The patch this binder covers is a mostly helical face of a SAM domain-containing protein from Naegleria, with tyrosines and aliphatic side chains on one side and aspartates and a histidine on the other. The binder is an 89-residue helical minibinder. All structures and binding outcomes here are computed, not measured.

Target: MFQIEAKPVYKWNYKTLAKWLKYKGYDKKDINILKKDHFNGYIMLTIEVQDLISLGLEPEKAKLILSSLVDLSLKQDGHIEKSFDCEIILPSTPVKSTSSFSFD

Starting binder: SLLDLMSIEEINEETKERVEQMLERAKKKFPDLDEEKVEEAKKIIEEVIQKNKEKLKELLAKGQSREAFRRQRAEVQRPIFRIIAELLN

Structure prediction before any mutation:
């Protein structure tokens, strides 16, 4: 049995990311948008919700996809830090970015 | 106006800075990443950004709508992310 989640998210190539999104039941239209430009796990952990909205994803679906990947990435790290009995709560997104200003 | 052109320059420089941060983070996460390929990707991305800057200036000069300007600005992200993703393939 293939377990995609055994591999750190940032190491997923674009085909692996697309498979994971399909297994999670995300919209095929959104998956195809990301797959067309070869988005991988690293890119998804680096970008912002606004970047996905600009590509054509609906805001709520974009937020859900990114939050799901961030949560998985944190869970993968959290299994390593068992000895501290500490619940490390990160902000809602692990990607810290300087947002582009709208020209509006 | 000259102020609108200055805003385009600021947008362009912010995009370059974001790309640099993404590439520096990528080098830390992928230590076997070939630095020559990173520099080549940076040069290609800078060309994409420069082309987008010229398109934004053209839209401004033609009096195109704010929506057309915003759409063009957003369209630069797609090839940039694609180039970075391919670098990491």
């Amino acid at each position: 049995m293939f377990q995609i989640e055994a591999k750190p998210v940032y190491k997923w190539n674009y085909k692996t990311l697309a498979k994971w999104l399909k297994y999670k039941g995300y919209d095929k239209k959104d998956i195809n948008i990301l797959k067309k430009d070869h988005f991988n796990g690293y890119i998804m952990l680096t970008i912002e919700v606004q970047d996905l909205i600009s590509l054509g994803l609906e805001p709520e679906k974009a937020k859900l996809i990114l939050s799901s990947l961030v949560d998985l990435s944190l869970k993968q790290d959290g299994h390593i830090e068992k000895s501290f009995d500490c619940e490390i709560i990160l902000p809602s997104t692990p990607v810290k970015s300087t947002s582009s200003f709208s020209f509006d | 106006s000259l102020l609108d052109l200055m805003s385009i320059e600021e947008i362009n420089e912010e995009t370059k800075e974001r790309v640099e941060q993404m590439l520096e983070r990528a080098k830390k996460k992928f230590p076997d990443l070939d630095e020559e390929k990173v520099e080549e990707a940076k040069k290609i991305i800078e060309e994409v950004i420069q082309k987008n800057k010229e398109k934004l200036k053209e839209l401004l000069a033609k009096g195109q709508s704010r929506e057309a300007f915003r759409r063009q600005r957003a369209e630069v992200q797609r090839p940039i992310f694609r180039i970075i993703a391919e670098l990491l393939n």

The binder's helix 1 and the following loop lie against target Y10, Y42 and T46, while helix 3 runs across target D37, H38 and I43. Each candidate adds substitutions to the parent sequence, the best design up to that point.

Up, down or flat: where does F30W/Q77H take predicted binding? Binder F30, in the loop after helix 1, rests on target Y10 and Y42, and Q77 in helix 3 grazes target D51.

Result: Down, sharply. No reliable bound pose emerges, and this pair alone cannot tell us which substitution is responsible.

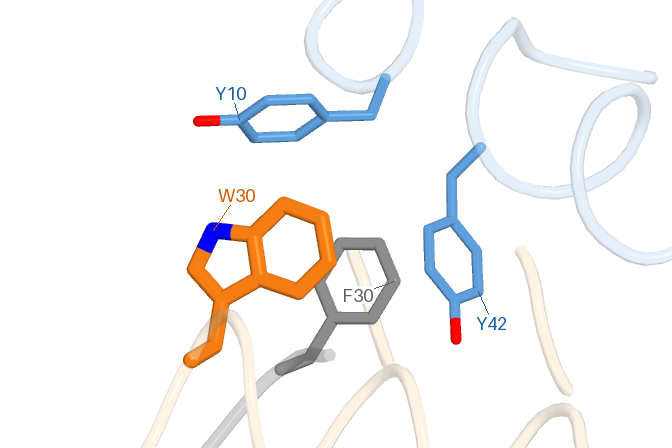
F30W beside target Y10 and Y42, with the old side chain gray, the new one orange and target residues blue. The close-ups each come from a single predicted structure, whose polar contacts are dashed; the text follows the consensus of the predictions, so the two can differ.

Is predicted binding lower or higher after F30W alone? The same tyrosine contacts are at stake.

Result: Lower. Again the pose is uncertain, so tryptophan may be too bulky here. The pair fared worse, hinting that Q77H adds a cost of its own.

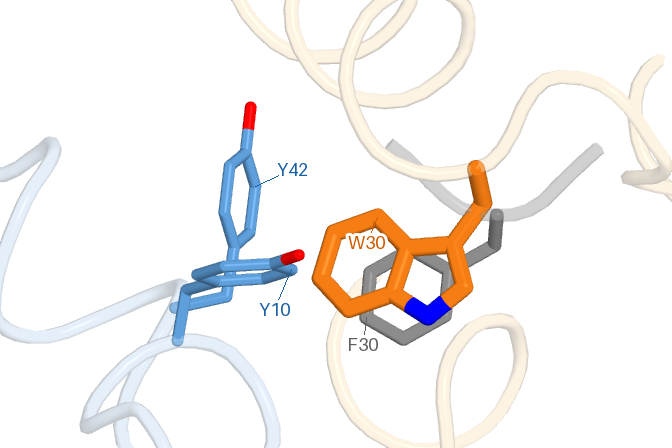
F30W with target Y10 and Y42.

Would S7D tighten or loosen the modelled grip? Binder S7, in helix 1, has no lasting contact with the target.

Result: Neither, likely. The aspartate finds no partner either.

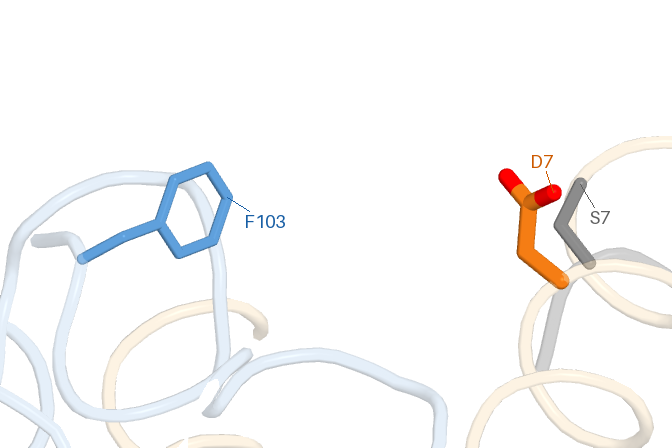
S7D with target F103.

What happens to predicted binding when the binder carries I11V? This helix 1 isoleucine is also off the interface.

Result: It probably stays level. Valine stays clear of the target too, and the lost carbon seems not to matter.

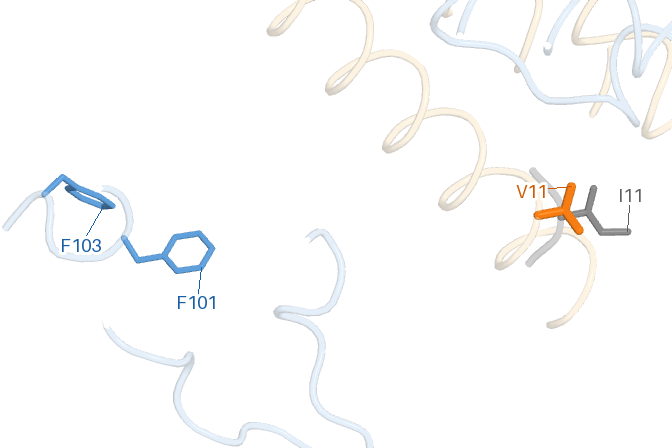
I11V with target F101 and F103.

Is predicted binding enhanced by R25L? Binder R25, in helix 1, leans on target Y42.

Result: Yes, enhanced. The pose shifts, and leucine still packs against Y42. It plausibly offers the ring a greasy surface without arginine's charge and flexibility. R25L joins the parent sequence.

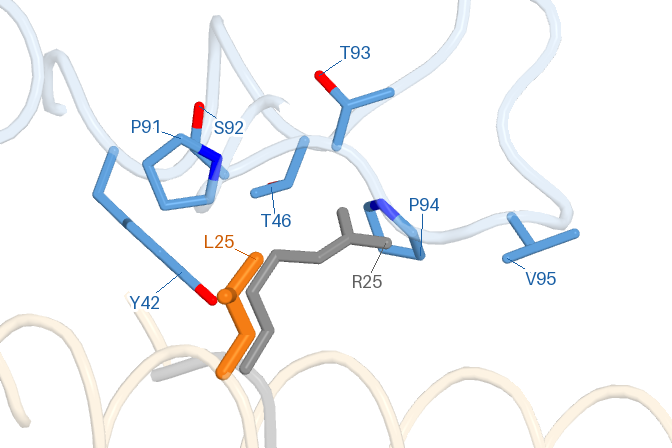
R25L with target Y42, T46 and P91 through V95.

Would I regret ordering R18Y/I84V, going by the predictions? Binder R18 in helix 1 forms a salt bridge with target D51, and I84 in helix 3 sits against target I43.

Result: Probably; predicted binding gets much worse. No dependable pose remains. Tyrosine cannot replace the positive charge and valine has less reach, but either or both could be to blame.

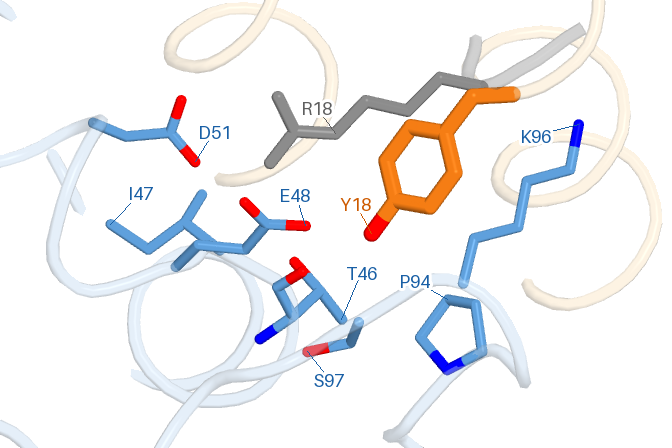
R18Y, overlaid on the earlier pose, with target residues including T46, E48 and D51.

Does S7D send predicted binding up, down or nowhere now that the parent sequence has L25? Binder S7 still has no steady target partner.

Result: Flat. The pose moves, but the aspartate remains out of contact.

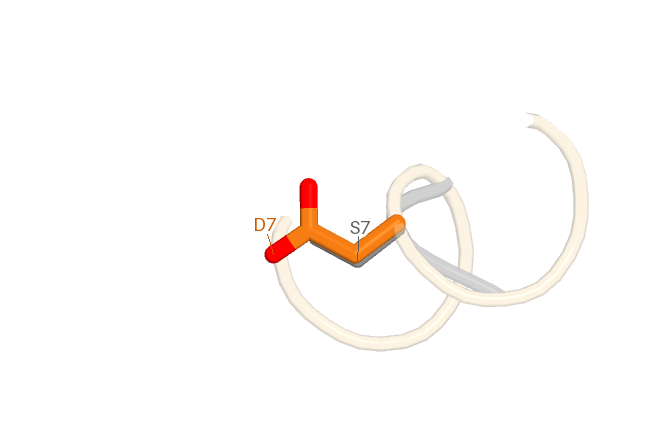
S7D, with the old binder overlaid on the new pose and no target residue close enough to draw.

Is predicted binding lower or higher after K29L? Binder K29, late in helix 1, lies against target Y10.

Result: Higher. Leucine keeps Y10 and adds target Y42 and I88, while binder F81 picks up target I43. A branched, nonpolar side chain seems to fill the space by the tyrosines better than lysine. K29L is carried forward.

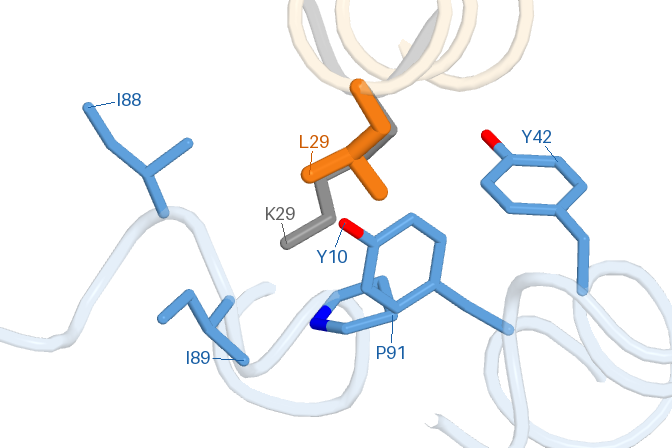
K29L with target Y10, Y42, I88, I89 and P91.

Would F30Y tighten or loosen the modelled grip? It adds just a hydroxyl to the binder ring that touches target Y10 and Y42.

Result: Loosen it, a lot. The tyrosine hydrogen-bonds to the backbone of Y10 and still packs on that residue, but leaves Y42. In the shifted pose, binder R73 reaches target S54, while binder L25, L29 and F81 lose target P91, I88 and I43, respectively. Satisfying the hydroxyl may pull the binder off its better packing.

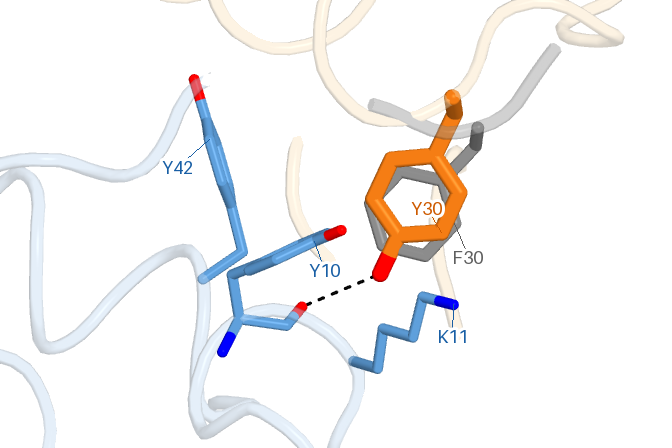
F30Y with target Y10, K11 and Y42.

What happens to predicted binding with I11M/R71Q? Neither binder I11 in helix 1 nor R71 in helix 3 steadily touches the target.

Result: It probably deteriorates. The new residues make no contact either, yet binder L29, A85 and N89 lose their packing on target I88, I43 and Y14, respectively. The effect looks indirect, and the contacts don't reveal its source.

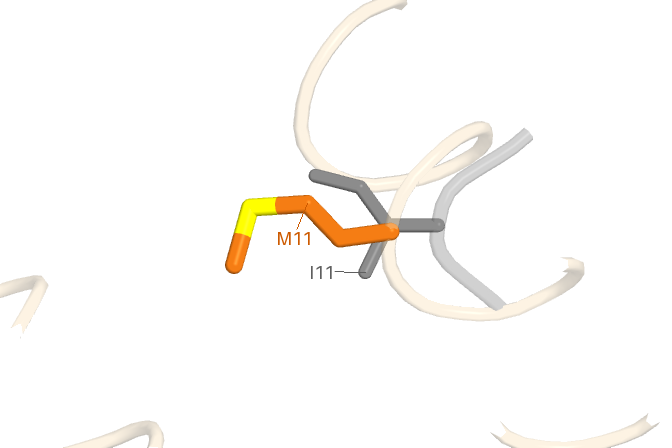
I11M, with no target residue close enough to draw.

Does A85N enhance predicted binding? Binder A85, in helix 3, nestles against target I43 and has a backbone hydrogen bond with target N40.

Result: No, it is greatly diminished. The complex has no trustworthy pose. Helix 3 comes close to the target here, probably too close for a larger, polar side chain.

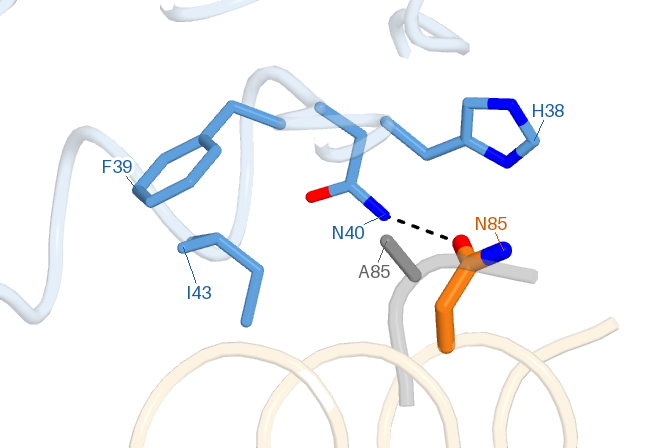
A85N with target H38, F39, N40 and I43.

Is R70Q an order I'd regret? Binder R70 is in helix 3, without a regular target contact.

Result: Not really; predicted binding is about unchanged. Glutamine is no more involved. Binder L25 and L29 let go of target P91 and I88, which suggests those contacts are dispensable.

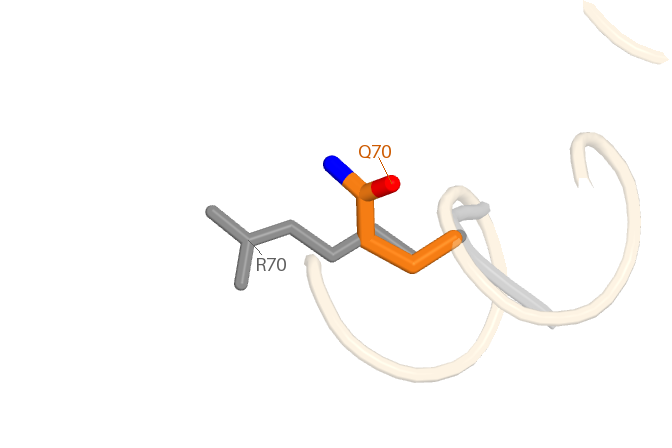
R70Q, with no target residue near enough to show.

Up, down or flat: what is predicted for A26F? Binder A26, in helix 1, sits against target Y42.

Result: Down, steeply. Phenylalanine still touches Y42, and binder M22, R82 and I84 gain contacts with target T46, H38 and Y42, respectively. But binder F30 loses Y42, L25 loses target P91, and R82 loses its salt bridge to target D37. The big ring likely crowds a spot that suits a methyl group.

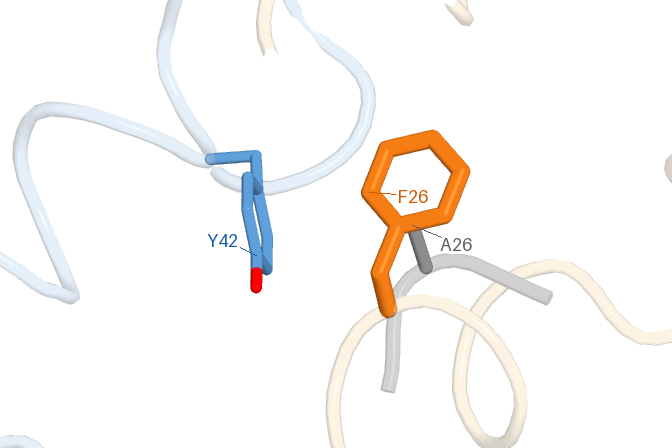
A26F with target Y42.

Is predicted binding lower or higher after Q21G/N89E? Binder Q21 in helix 1 has no steady contact. The C-terminal N89 packs against target Y14 and N40, and hydrogen-bonds to N40 and the backbones of Y14 and H38.

Result: Higher. G21 makes no contact, and E89 keeps only a hydrogen bond to H38. The pose shifts and binder A85 settles on H38, while the contacts with target P91 and I88 and the salt bridge from binder R82 to target D37 go. Glutamate may suit the histidine, but the contacts don't clearly explain the gain, and neither substitution is tested alone. Both enter the parent sequence.

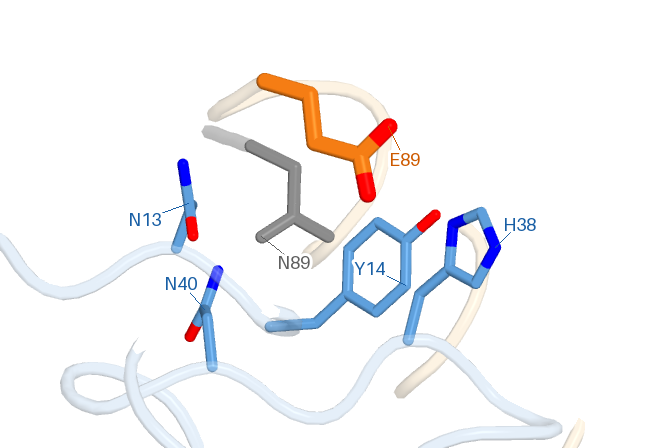
N89E with target N13, Y14, H38 and N40.

Would A85G tighten or loosen the modelled grip? Binder A85 now rests on target H38.

Result: Loosen it. Glycine trades that packing for a backbone hydrogen bond with target N40. As the pose shifts, binder R82 hydrogen-bonds to H38 and E89 reaches target N13 and Y14, but binder R78 and R82 stop packing on target D37, and R82 releases the backbone of target K36. Alanine seems the right size here, and it also supports a helix better than glycine.

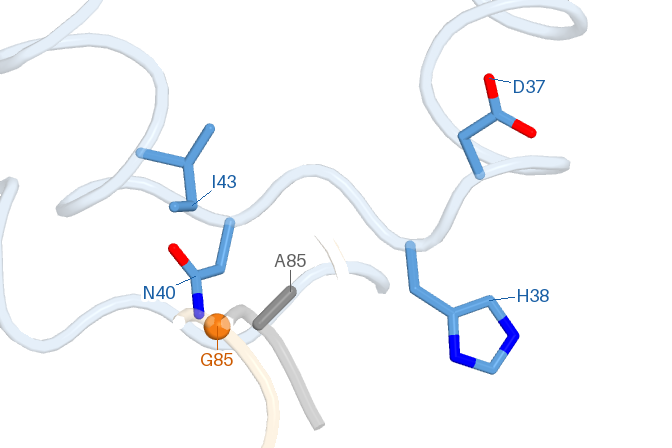
A85G with target D37, H38, N40 and I43.

What happens to predicted binding with K62A? Binder K62 lies in helix 2, off the interface.

Result: It probably holds level. Alanine makes no contact either, and the charge appears unneeded.

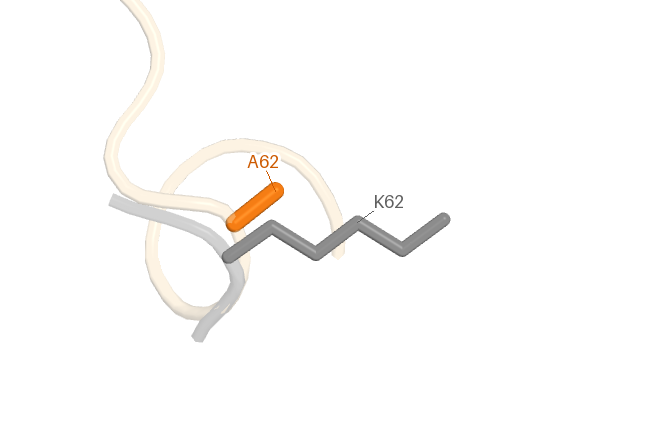
K62A, with the old binder overlaid on the new pose and no target residue in range.

Is predicted binding enhanced by K53F? Binder K53, also in helix 2, has no stable target contact.

Result: No, essentially unaltered. The pose shifts, but the ring finds nothing on the target to pack against.

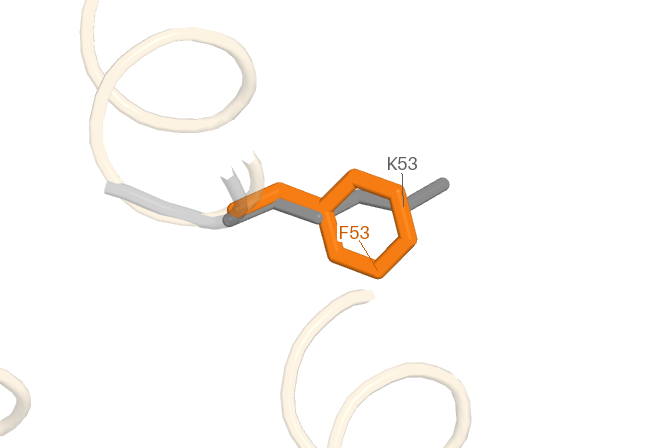
K53F, with the old binder overlaid on the new pose and no target residue nearby.

Would I regret ordering R82L? Binder R82, in helix 3, hydrogen-bonds to the backbone of target K36 and lies across target D37 and H38.

Result: Probably; predicted binding gets worse. Leucine keeps only H38, the pose shifts, and binder A26 loses its backbone hydrogen bond with target Y42. The swap that helped beside the tyrosines probably costs here because this polar edge calls for arginine's reach and hydrogen bonding.

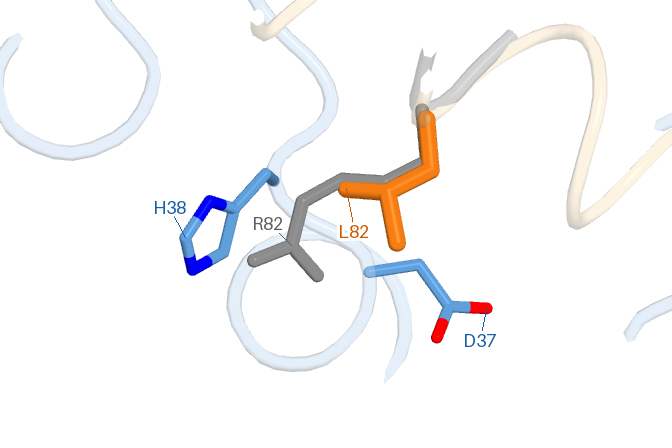
R82L, with the old binder overlaid on the new pose, beside target D37 and H38.

Up, down or flat: how does A74G affect predicted binding? Binder A74, in helix 3, only brushes target S54.

Result: Flat. The pose shifts and glycine brushes S54 too, so the methyl group apparently adds little.

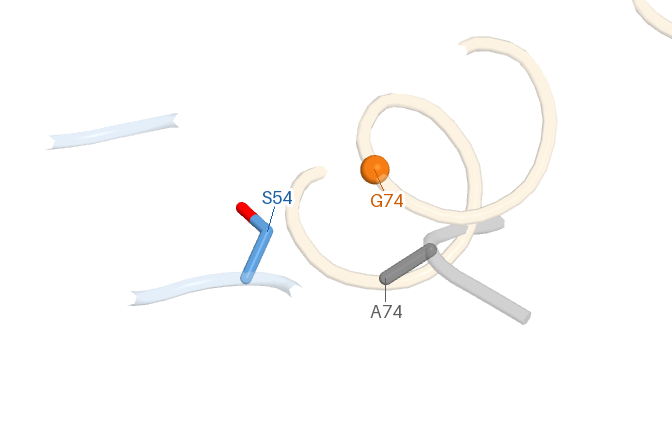
A74G with target S54.

The best design overall carries Q21G/R25L/K29L/N89E. It is predicted to bind far better than the starting binder, with a confidently modelled interface.

Final binder: SLLDLMSIEEINEETKERVEGMLELAKKLFPDLDEEKVEEAKKIIEEVIQKNKEKLKELLAKGQSREAFRRQRAEVQRPIFRIIAELLE

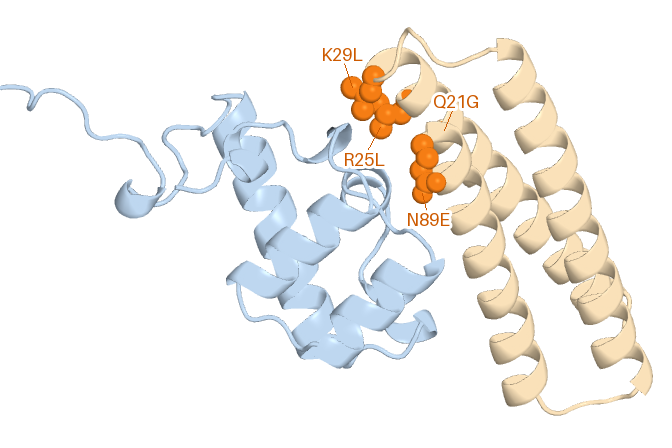
The final complex, with the target pale blue, the binder pale orange and the side chains that differ from the start as orange spheres.

So what does this target want? Around its Y10 and Y42, the predictions favor snug, nonpolar packing: leucine at binder positions 25 and 29, a small alanine at 26, and phenylalanine at 30 over tryptophan or tyrosine. Binder M22, F81, I84 and L88 extend that nonpolar surface over target T46, F39, I47, I43 and Y42, though none is varied on its own.

Along the polar edge, the predictions favor arginine at binder position 82 and alanine at 85. The best design also pairs binder R18 and R78 with target D51 and D37, and binder E89 with target H38, although their individual contributions are not isolated.

The moves to avoid are adding bulk at 26 or 30, making 30 or 85 more polar, shrinking 85, and replacing the arginine at 82 with leucine. Single substitutions away from the interface make little predicted difference, and a new hydrogen bond is a poor trade when it comes at the expense of good packing.